Nanobody design against a pyruvate/ketoisovalerate oxidoreductase domain

The target is a protein from Actinomycetota containing a pyruvate/ketoisovalerate oxidoreductase catalytic domain. The site spans helices, strands and loops, mixing hydrophobic patches with several acidic side chains.

Target sequence: MVEIRFHSLGGQGAVTLINMLAQAGDLVGRKVQAFPFFGAERRGAPVMCFLRMDDKEIALRSQIYKPDFLVIMSPSLIDAAIEEGTKEGTTVLINMAEEEARSRTADLPFAVYSVDATPIALDLGMEVEGLPVVNIAFLGAVSYMTELVPLEAVTEVLREKMPPSRVEASMEAARRGFTSVVEIRKSKAASRKERKSAVS

Starting nanobody: EVQLVESGGGLVQTGDSLRLSCAASGSVSSIAAMAWFRQAPGKQRELVARVFGKNFTEYADFAKVRFTISRDTAKQTVYLQMSSLRPEDTAVYYCAVFRLGRTYWGQGTQVTVSS

Predicted starting complex, target first:
Amino acid sequence: MVEIRFHSLGGQGAVTLINMLAQAGDLVGRKVQAFPFFGAERRGAPVMCFLRMDDKEIALRSQIYKPDFLVIMSPSLIDAAIEEGTKEGTTVLINMAEEEARSRTADLPFAVYSVDATPIALDLGMEVEGLPVVNIAFLGAVSYMTELVPLEAVTEVLREKMPPSRVEASMEAARRGFTSVVEIRKSKAASRKERKSAVS
Amino acid sequence: EVQLVESGGGLVQTGDSLRLSCAASGSVSSIAAMAWFRQAPGKQRELVARVFGKNFTEYADFAKVRFTISRDTAKQTVYLQMSSLRPEDTAVYYCAVFRLGRTYWGQGTQVTVSS
């Protein structure tokens, strides 16, 4: 079973993201559980979303405190997302430009990926009330990082669910998200293991 | 920590069929996808076919018509059925497993197609 926790600000489209990932997971014949947690009443407040995928039925209904993947859709949420819970093997994906991500995450013990999703959303006119909506770019980025669902399954869901006027821009946003993922570094635990193996 | 055991390679003639098999063992929970790659002498390793989840497949253009990938999720085994083999298919064929953002490789099995 694979567990993913998502952190976003309100209005970034995290609920739509997890629902589309769930539909893509269904297309590949996986069992999928996806649900939000809302703890805030004001615009821009944090939102958490949870996703589980398995080959077998999923009986768990709890929040995810030790995710395999931690997805952070706003850089402002990095510290709060980590405090919510992680494990040694947690892999992190952050909405941040490569150079910033290398600096900001240098002291973190996790494997880290970044995607600069905000320019993608702006370039393709994906805004609500002047704020970029990065969920579709993140749909592509999560496909690349996790390999749980291929980009073709993502674009098939977008073809079915988006209005005709938005489908081409949405598919392009997902493609750019997929191709724009950068590996910032491997886990410190994984790096230590690799060096020990090389010495022996 | 996934171990891969490949089998089914060998020497065959043009037009023959082969079935490659790869069994995954060890930490096999949470496998995202399984794949076959190949590497001919002097060439880079290239994707042949990949299966995501239970039955969602991708093929290289050269493989779409002649090759079929399948996965047994209960056995965590991936197969490549190769038909109408040509000399150009001569390569080392590698099993790959994608799990939790990591790629695991088999040792490879030689397929040689003679004229």

All structures and outcomes here are computed, not measured. Numbering runs sequentially along each chain, without an antibody scheme. Each step changes two binder residues in the best design so far, and changes are dropped unless noted.

Step 1 makes F52Y in CDR2 and F98W in CDR3. Both phenylalanines touch target E147, and F52 also meets P150. The complex shows greatly impaired predicted binding. No reliable pose emerges, and either enlarged ring could be responsible.

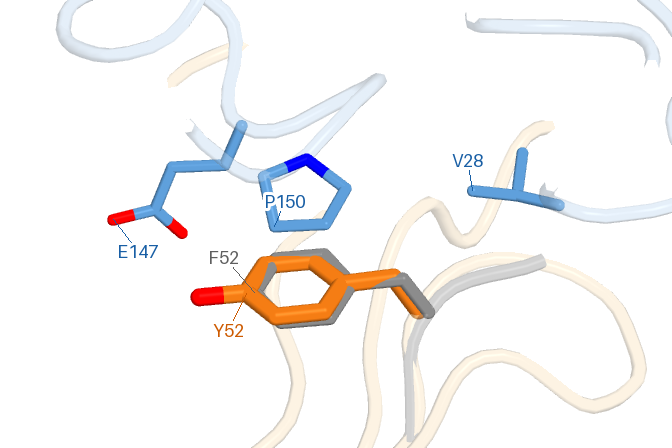
F52Y overlaid on the earlier pose near target V28, E147 and P150, with old side chains gray, new ones orange and target residues blue. These views use one predicted model apiece and draw its polar contacts as dashes; the discussion ignores those that don't recur across predictions.

Step 2 pairs F52Y with F56Y, also in CDR2, where F56 lies against target V28, P150, E152 and A153. This variant is predicted to enhance affinity, and both changes carry forward. Y52 adds target V28 and V149 to its contacts, Y56 leaves E152, and binder S29, T73 and Q76 gain contacts too. Broader packing may explain the gain, and W98 now looks the likelier problem in step 1.

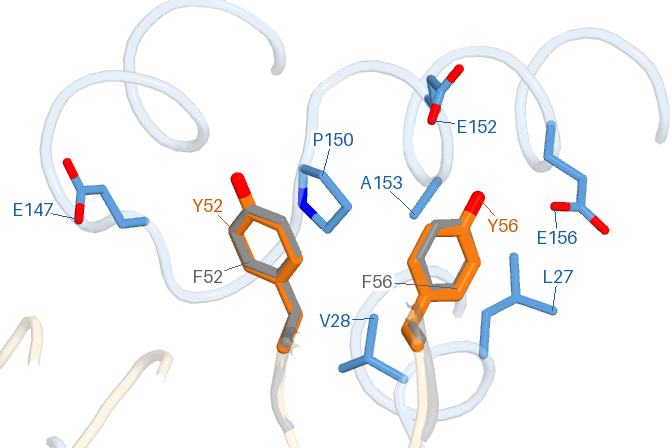
F52Y and F56Y among target V28, E147, P150 and E156.

Step 3 makes E58L in CDR2 and R102N in CDR3. E58 sits near the like-charged target E152, while R102 grazes target A190. The variant outperforms the best design so far in predicted binding, so both changes stay. L58 packs against target P150 and E152, and N102 has no lasting contact. Trading repulsion for packing is a plausible reason, though neither change is tested alone.

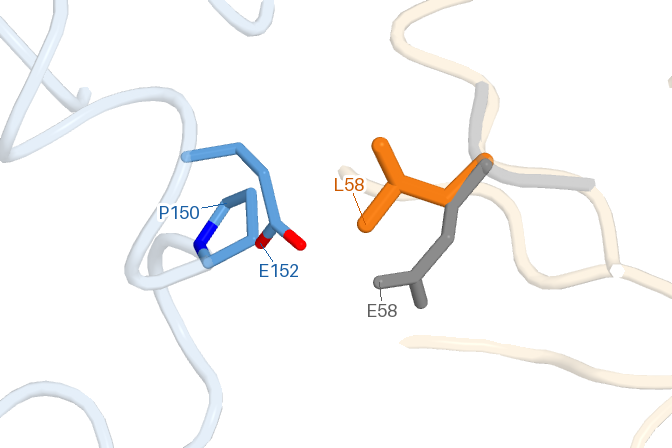
E58L beside target P150 and E152.

Step 4 makes G53P and Y56F in CDR2. G53 brushes target V28, R30 and D55, while Y56 covers V28, P150 and A153 and, in the current model, hydrogen-bonds to E156. Predicted binding falls sharply, with no dependable pose. Proline may forbid a backbone shape that glycine allows.

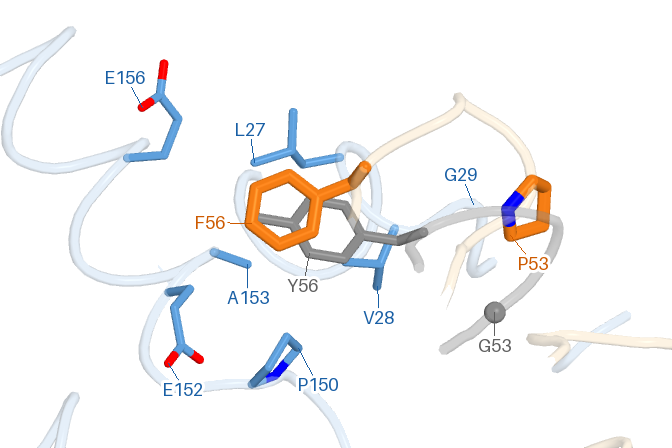
G53P and Y56F near target V28, G29 and E156.

Step 5 combines A32G in CDR1 with L58E. A32 packs against target E147 and L148, and L58 against P150 and E152. The variant is predicted to lower affinity. G32 keeps only its backbone hydrogen bond to target R30, E58 makes scant contact, and binder R50 loses its salt bridge to target E147. Lost packing and restored repulsion probably both contribute.

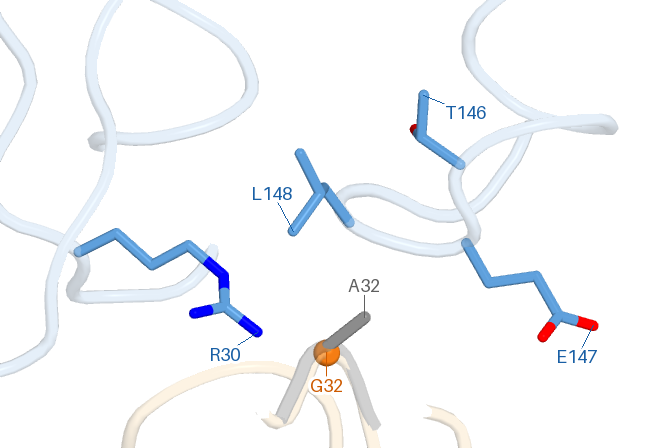
A32G beside target R30, E147 and L148.

Step 6 makes G53Q and Y56R, replacing the glycine near target R30 and the ring over V28 and P150. The variant falls far behind in predicted binding and has no convincing pose. Glutamine may crowd the loop, and arginine may cover that hydrophobic patch poorly.

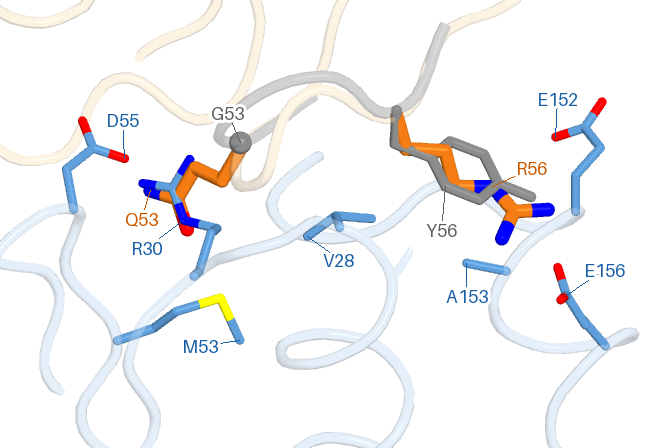
G53Q and Y56R overlaid on the earlier pose near target V28, R30 and E156.

Step 7 makes S30K in CDR1 and L100I in CDR3. S30 hydrogen-bonds to the backbone of target M1, and L100 touches V2 and D68. Modelled binding is severely impaired. K30 trades its hydrogen bond for packing and a salt bridge to target D68, but approaches target K87, while I100 adds F69. The lost bond and like charge may outweigh the additions.

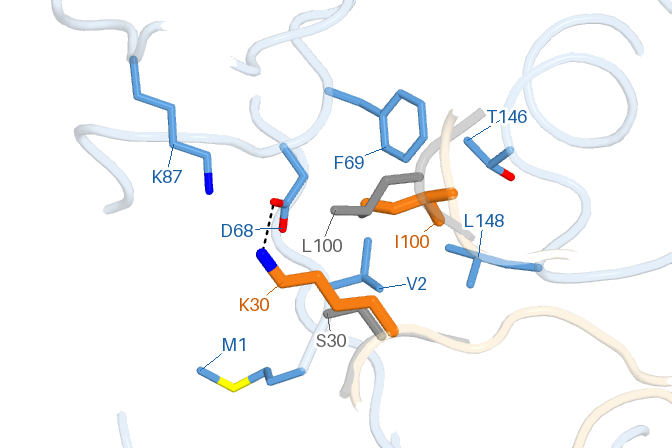
S30K and L100I near target M1, V2, D68 and K87.

Step 8 makes S29V in CDR1 and K54R in CDR2. S29 skims target M1, and K54 bonds backbone to backbone with target V28. Predicted affinity is much lower. Both contacts survive, so they don't explain the loss.

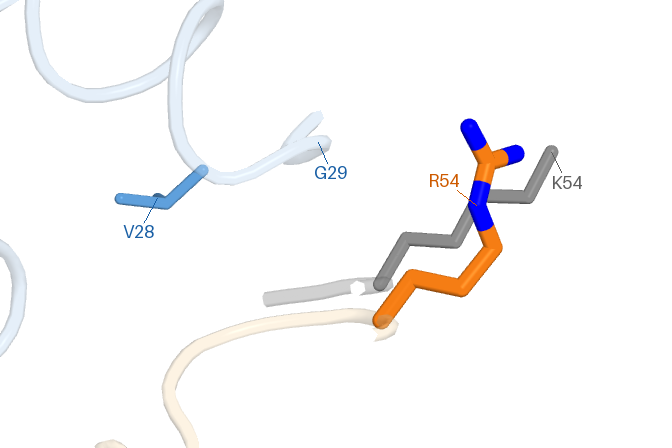
K54R beside target V28 and G29.

Step 9 makes Y56N and L58I, at two residues that both rest on target P150. The variant badly underperforms in predicted binding, and its placement is uncertain. Asparagine probably cannot replace the ring's broad surface, though isoleucine's branching may also matter.

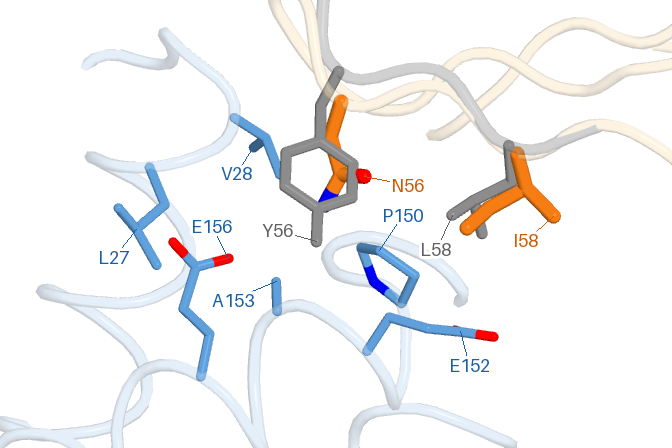
Y56N and L58I overlaid on the earlier pose near target V28, P150 and E152.

Step 10 makes Y52F and Y56F, removing the hydroxyls from both rings around target V28 and P150. Predicted binding is essentially unchanged, and the tyrosines stay. F52 keeps the same contacts, while F56 loses the bond to target E156 and picks up E152. In this background the rings seem to matter more than their hydroxyls, which points toward proline as the trouble in step 4.

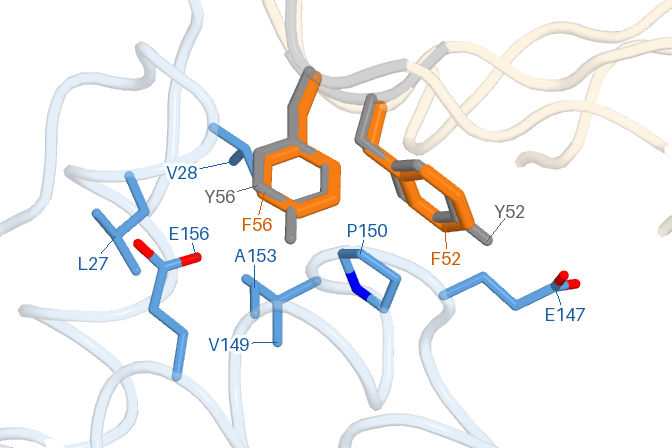
Y52F and Y56F near target V28, V149, P150 and E156.

Step 11 pairs A32M with Y56F. A32 sits against target E147 and L148, and Y56 reaches E156. The variant is predicted to lower affinity greatly. M32 extends to target V2 and F69 but loses the backbone bond to R30, while F56 gives up E156 and adds L27 and E152. Since step 10 tolerates F56, methionine's bulk is the likelier cause.

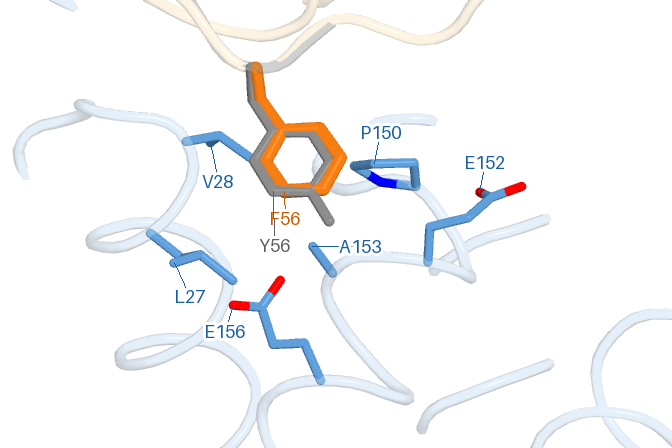
Y56F near target L27, V28, P150 and E156.

Step 12 makes S30V and F98Y, where S30 bonds to target M1 and F98 touches E147. The variant trails the best design so far in predicted binding. Y98 keeps its contact, but V30 only packs, against target M1, V2 and D54. Binder I31 also loses its backbone bond to target R30, and binder R71 its salt bridge to target D55, suggesting a disturbed polar network.

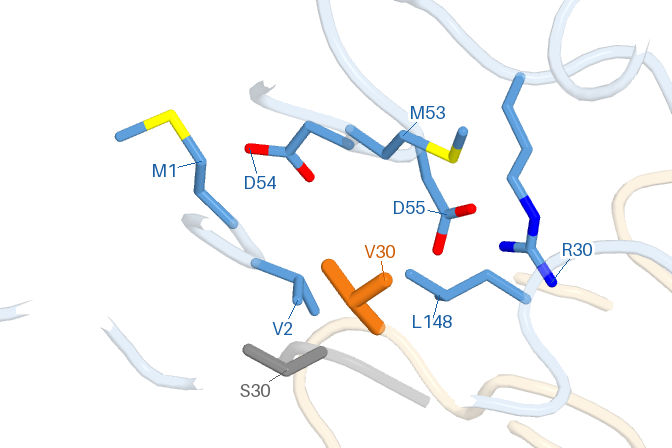
S30V near target M1, V2 and D54.

Step 13 makes L58F and L100N. L58 touches target P150 and E152, and L100 touches V2 and D68. Predicted binding is heavily impaired, without a trustworthy pose. The ring may be too large, or asparagine too polar beside target V2.

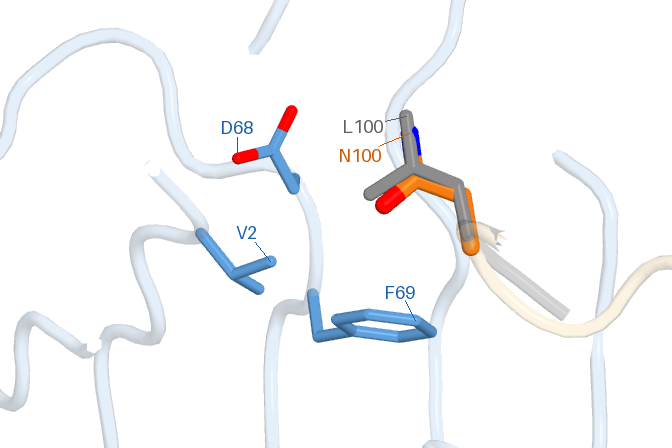
L100N overlaid on the earlier pose near target V2, D68 and F69.

Step 14 makes Y52R and K54R. Y52 spans target V28, E147, V149 and P150, and K54 bonds to the V28 backbone. Computed affinity drops steeply, and no pose is reliable. Arginine may suit the ring's largely hydrophobic seat poorly, but K54R also features in step 8's loss.

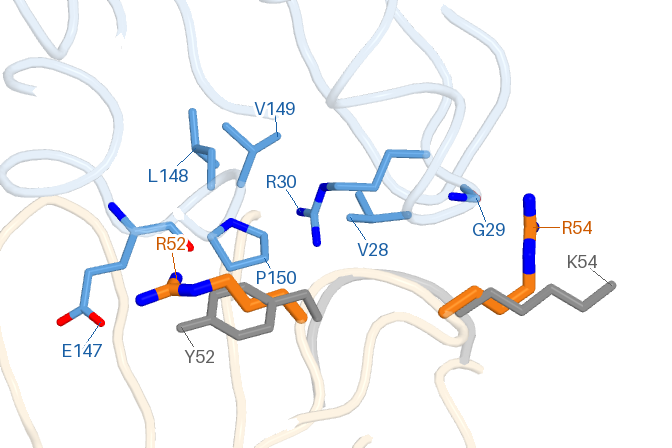
Y52R and K54R overlaid on the earlier pose near target V28, E147 and P150.

Step 15 makes A33Q in CDR1 and N55F in CDR2, which lightly touch target E147 and V28, respectively. The variant lags far behind in predicted binding and finds no clear pose. Light contact may not mean room for larger side chains.

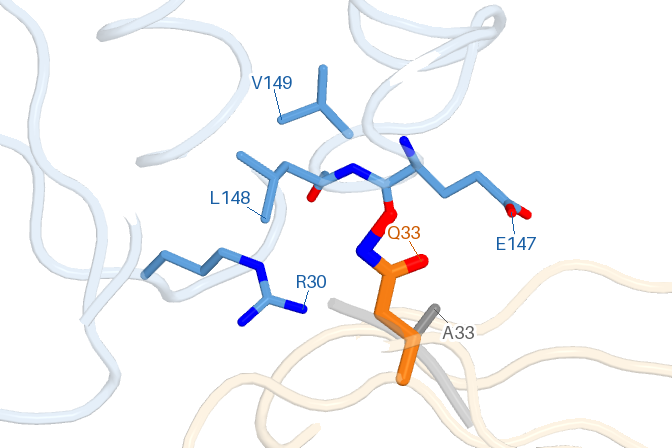
A33Q overlaid on the earlier pose near target R30, E147 and L148.

Step 16 makes L58M and F98H, altering the residues on target P150 and E152 and on target E147, respectively. Modelled binding is greatly impaired. Both keep their partners, but binder R50 loses its salt bridge to E147, which may account for some of the drop.

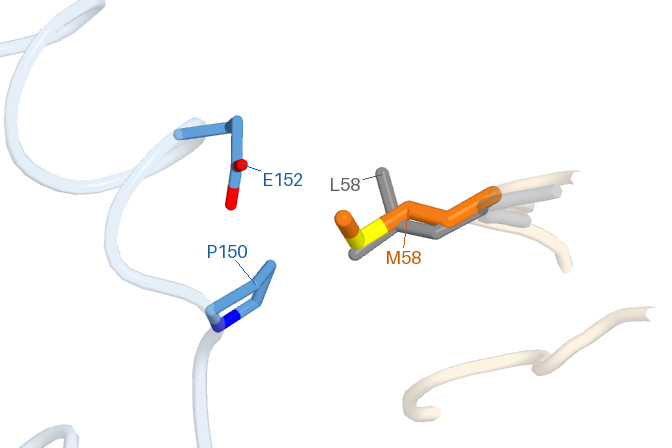
L58M beside target P150 and E152.

Step 17 makes I31Y and A33N in CDR1. The I31 backbone bonds to target R30, and A33 grazes E147. Predicted affinity is far lower. Y31 adds packing on target M1 and V2, and N33 bonds to R30 and the E147 backbone, but the pose shifts. Binder S30 loses its bond and A32 its packing, so the added bulk probably displaces the loop.

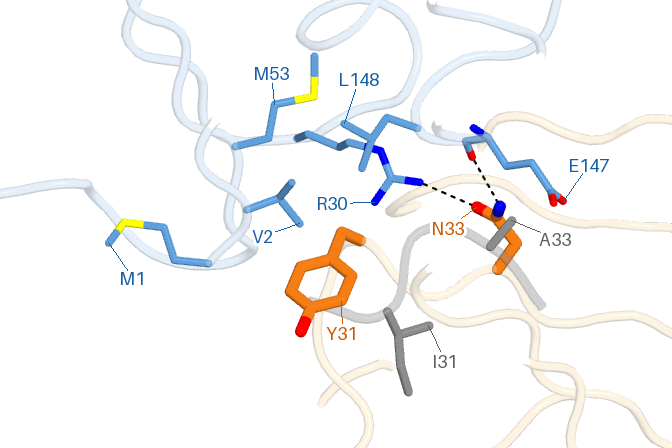
I31Y and A33N near target M1, V2, R30 and E147.

Step 18 makes Y52L and L58W, where both old residues touch target P150. The variant strongly underperforms in predicted binding, with no credible pose. Leucine may underfill the ring's place, while tryptophan may crowd its neighbors.

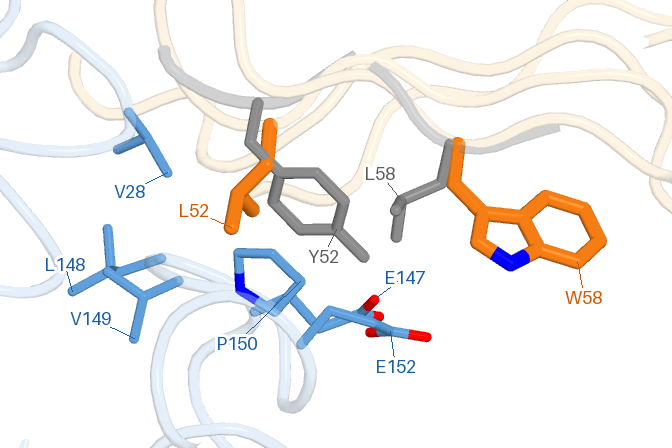
Y52L and L58W overlaid on the earlier pose near target V28, P150 and E152.

The overall best is the step 3 design, carrying F52Y, F56Y, E58L and R102N. It has a confidently modelled interface and far better predicted binding than the start.

Final sequence: EVQLVESGGGLVQTGDSLRLSCAASGSVSSIAAMAWFRQAPGKQRELVARVYGKNYTLYADFAKVRFTISRDTAKQTVYLQMSSLRPEDTAVYYCAVFRLGNTYWGQGTQVTVSS

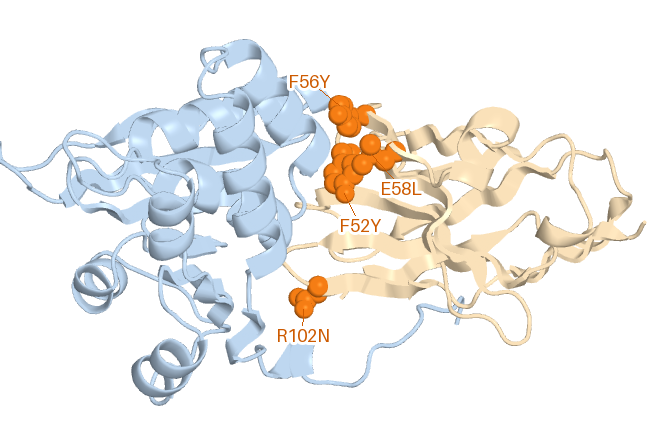
The final complex, with the target pale blue, the binder pale orange and changed side chains as orange spheres.

The predictions favor covering the target's V28 and P150 patch with tyrosine or phenylalanine at binder positions 52 and 56, and leucine at 58 instead of an acid beside target E152. They favor a compact CDR1, with S30 bonding to target M1 and A32 against E147 and L148, plus the backbone bonds from binder I31, A32 and K54. The best model also keeps binder F98 and L100 packed, with salt bridges from binder R50 to target E147 and binder R71 to target D55.

Because every change comes paired, advice on single positions remains an inference. Still, the predictions argue against replacing binder G53, enlarging positions 31 to 33, giving up either CDR2 ring, or adding contacts at the cost of the bonds to the target's M1 and R30.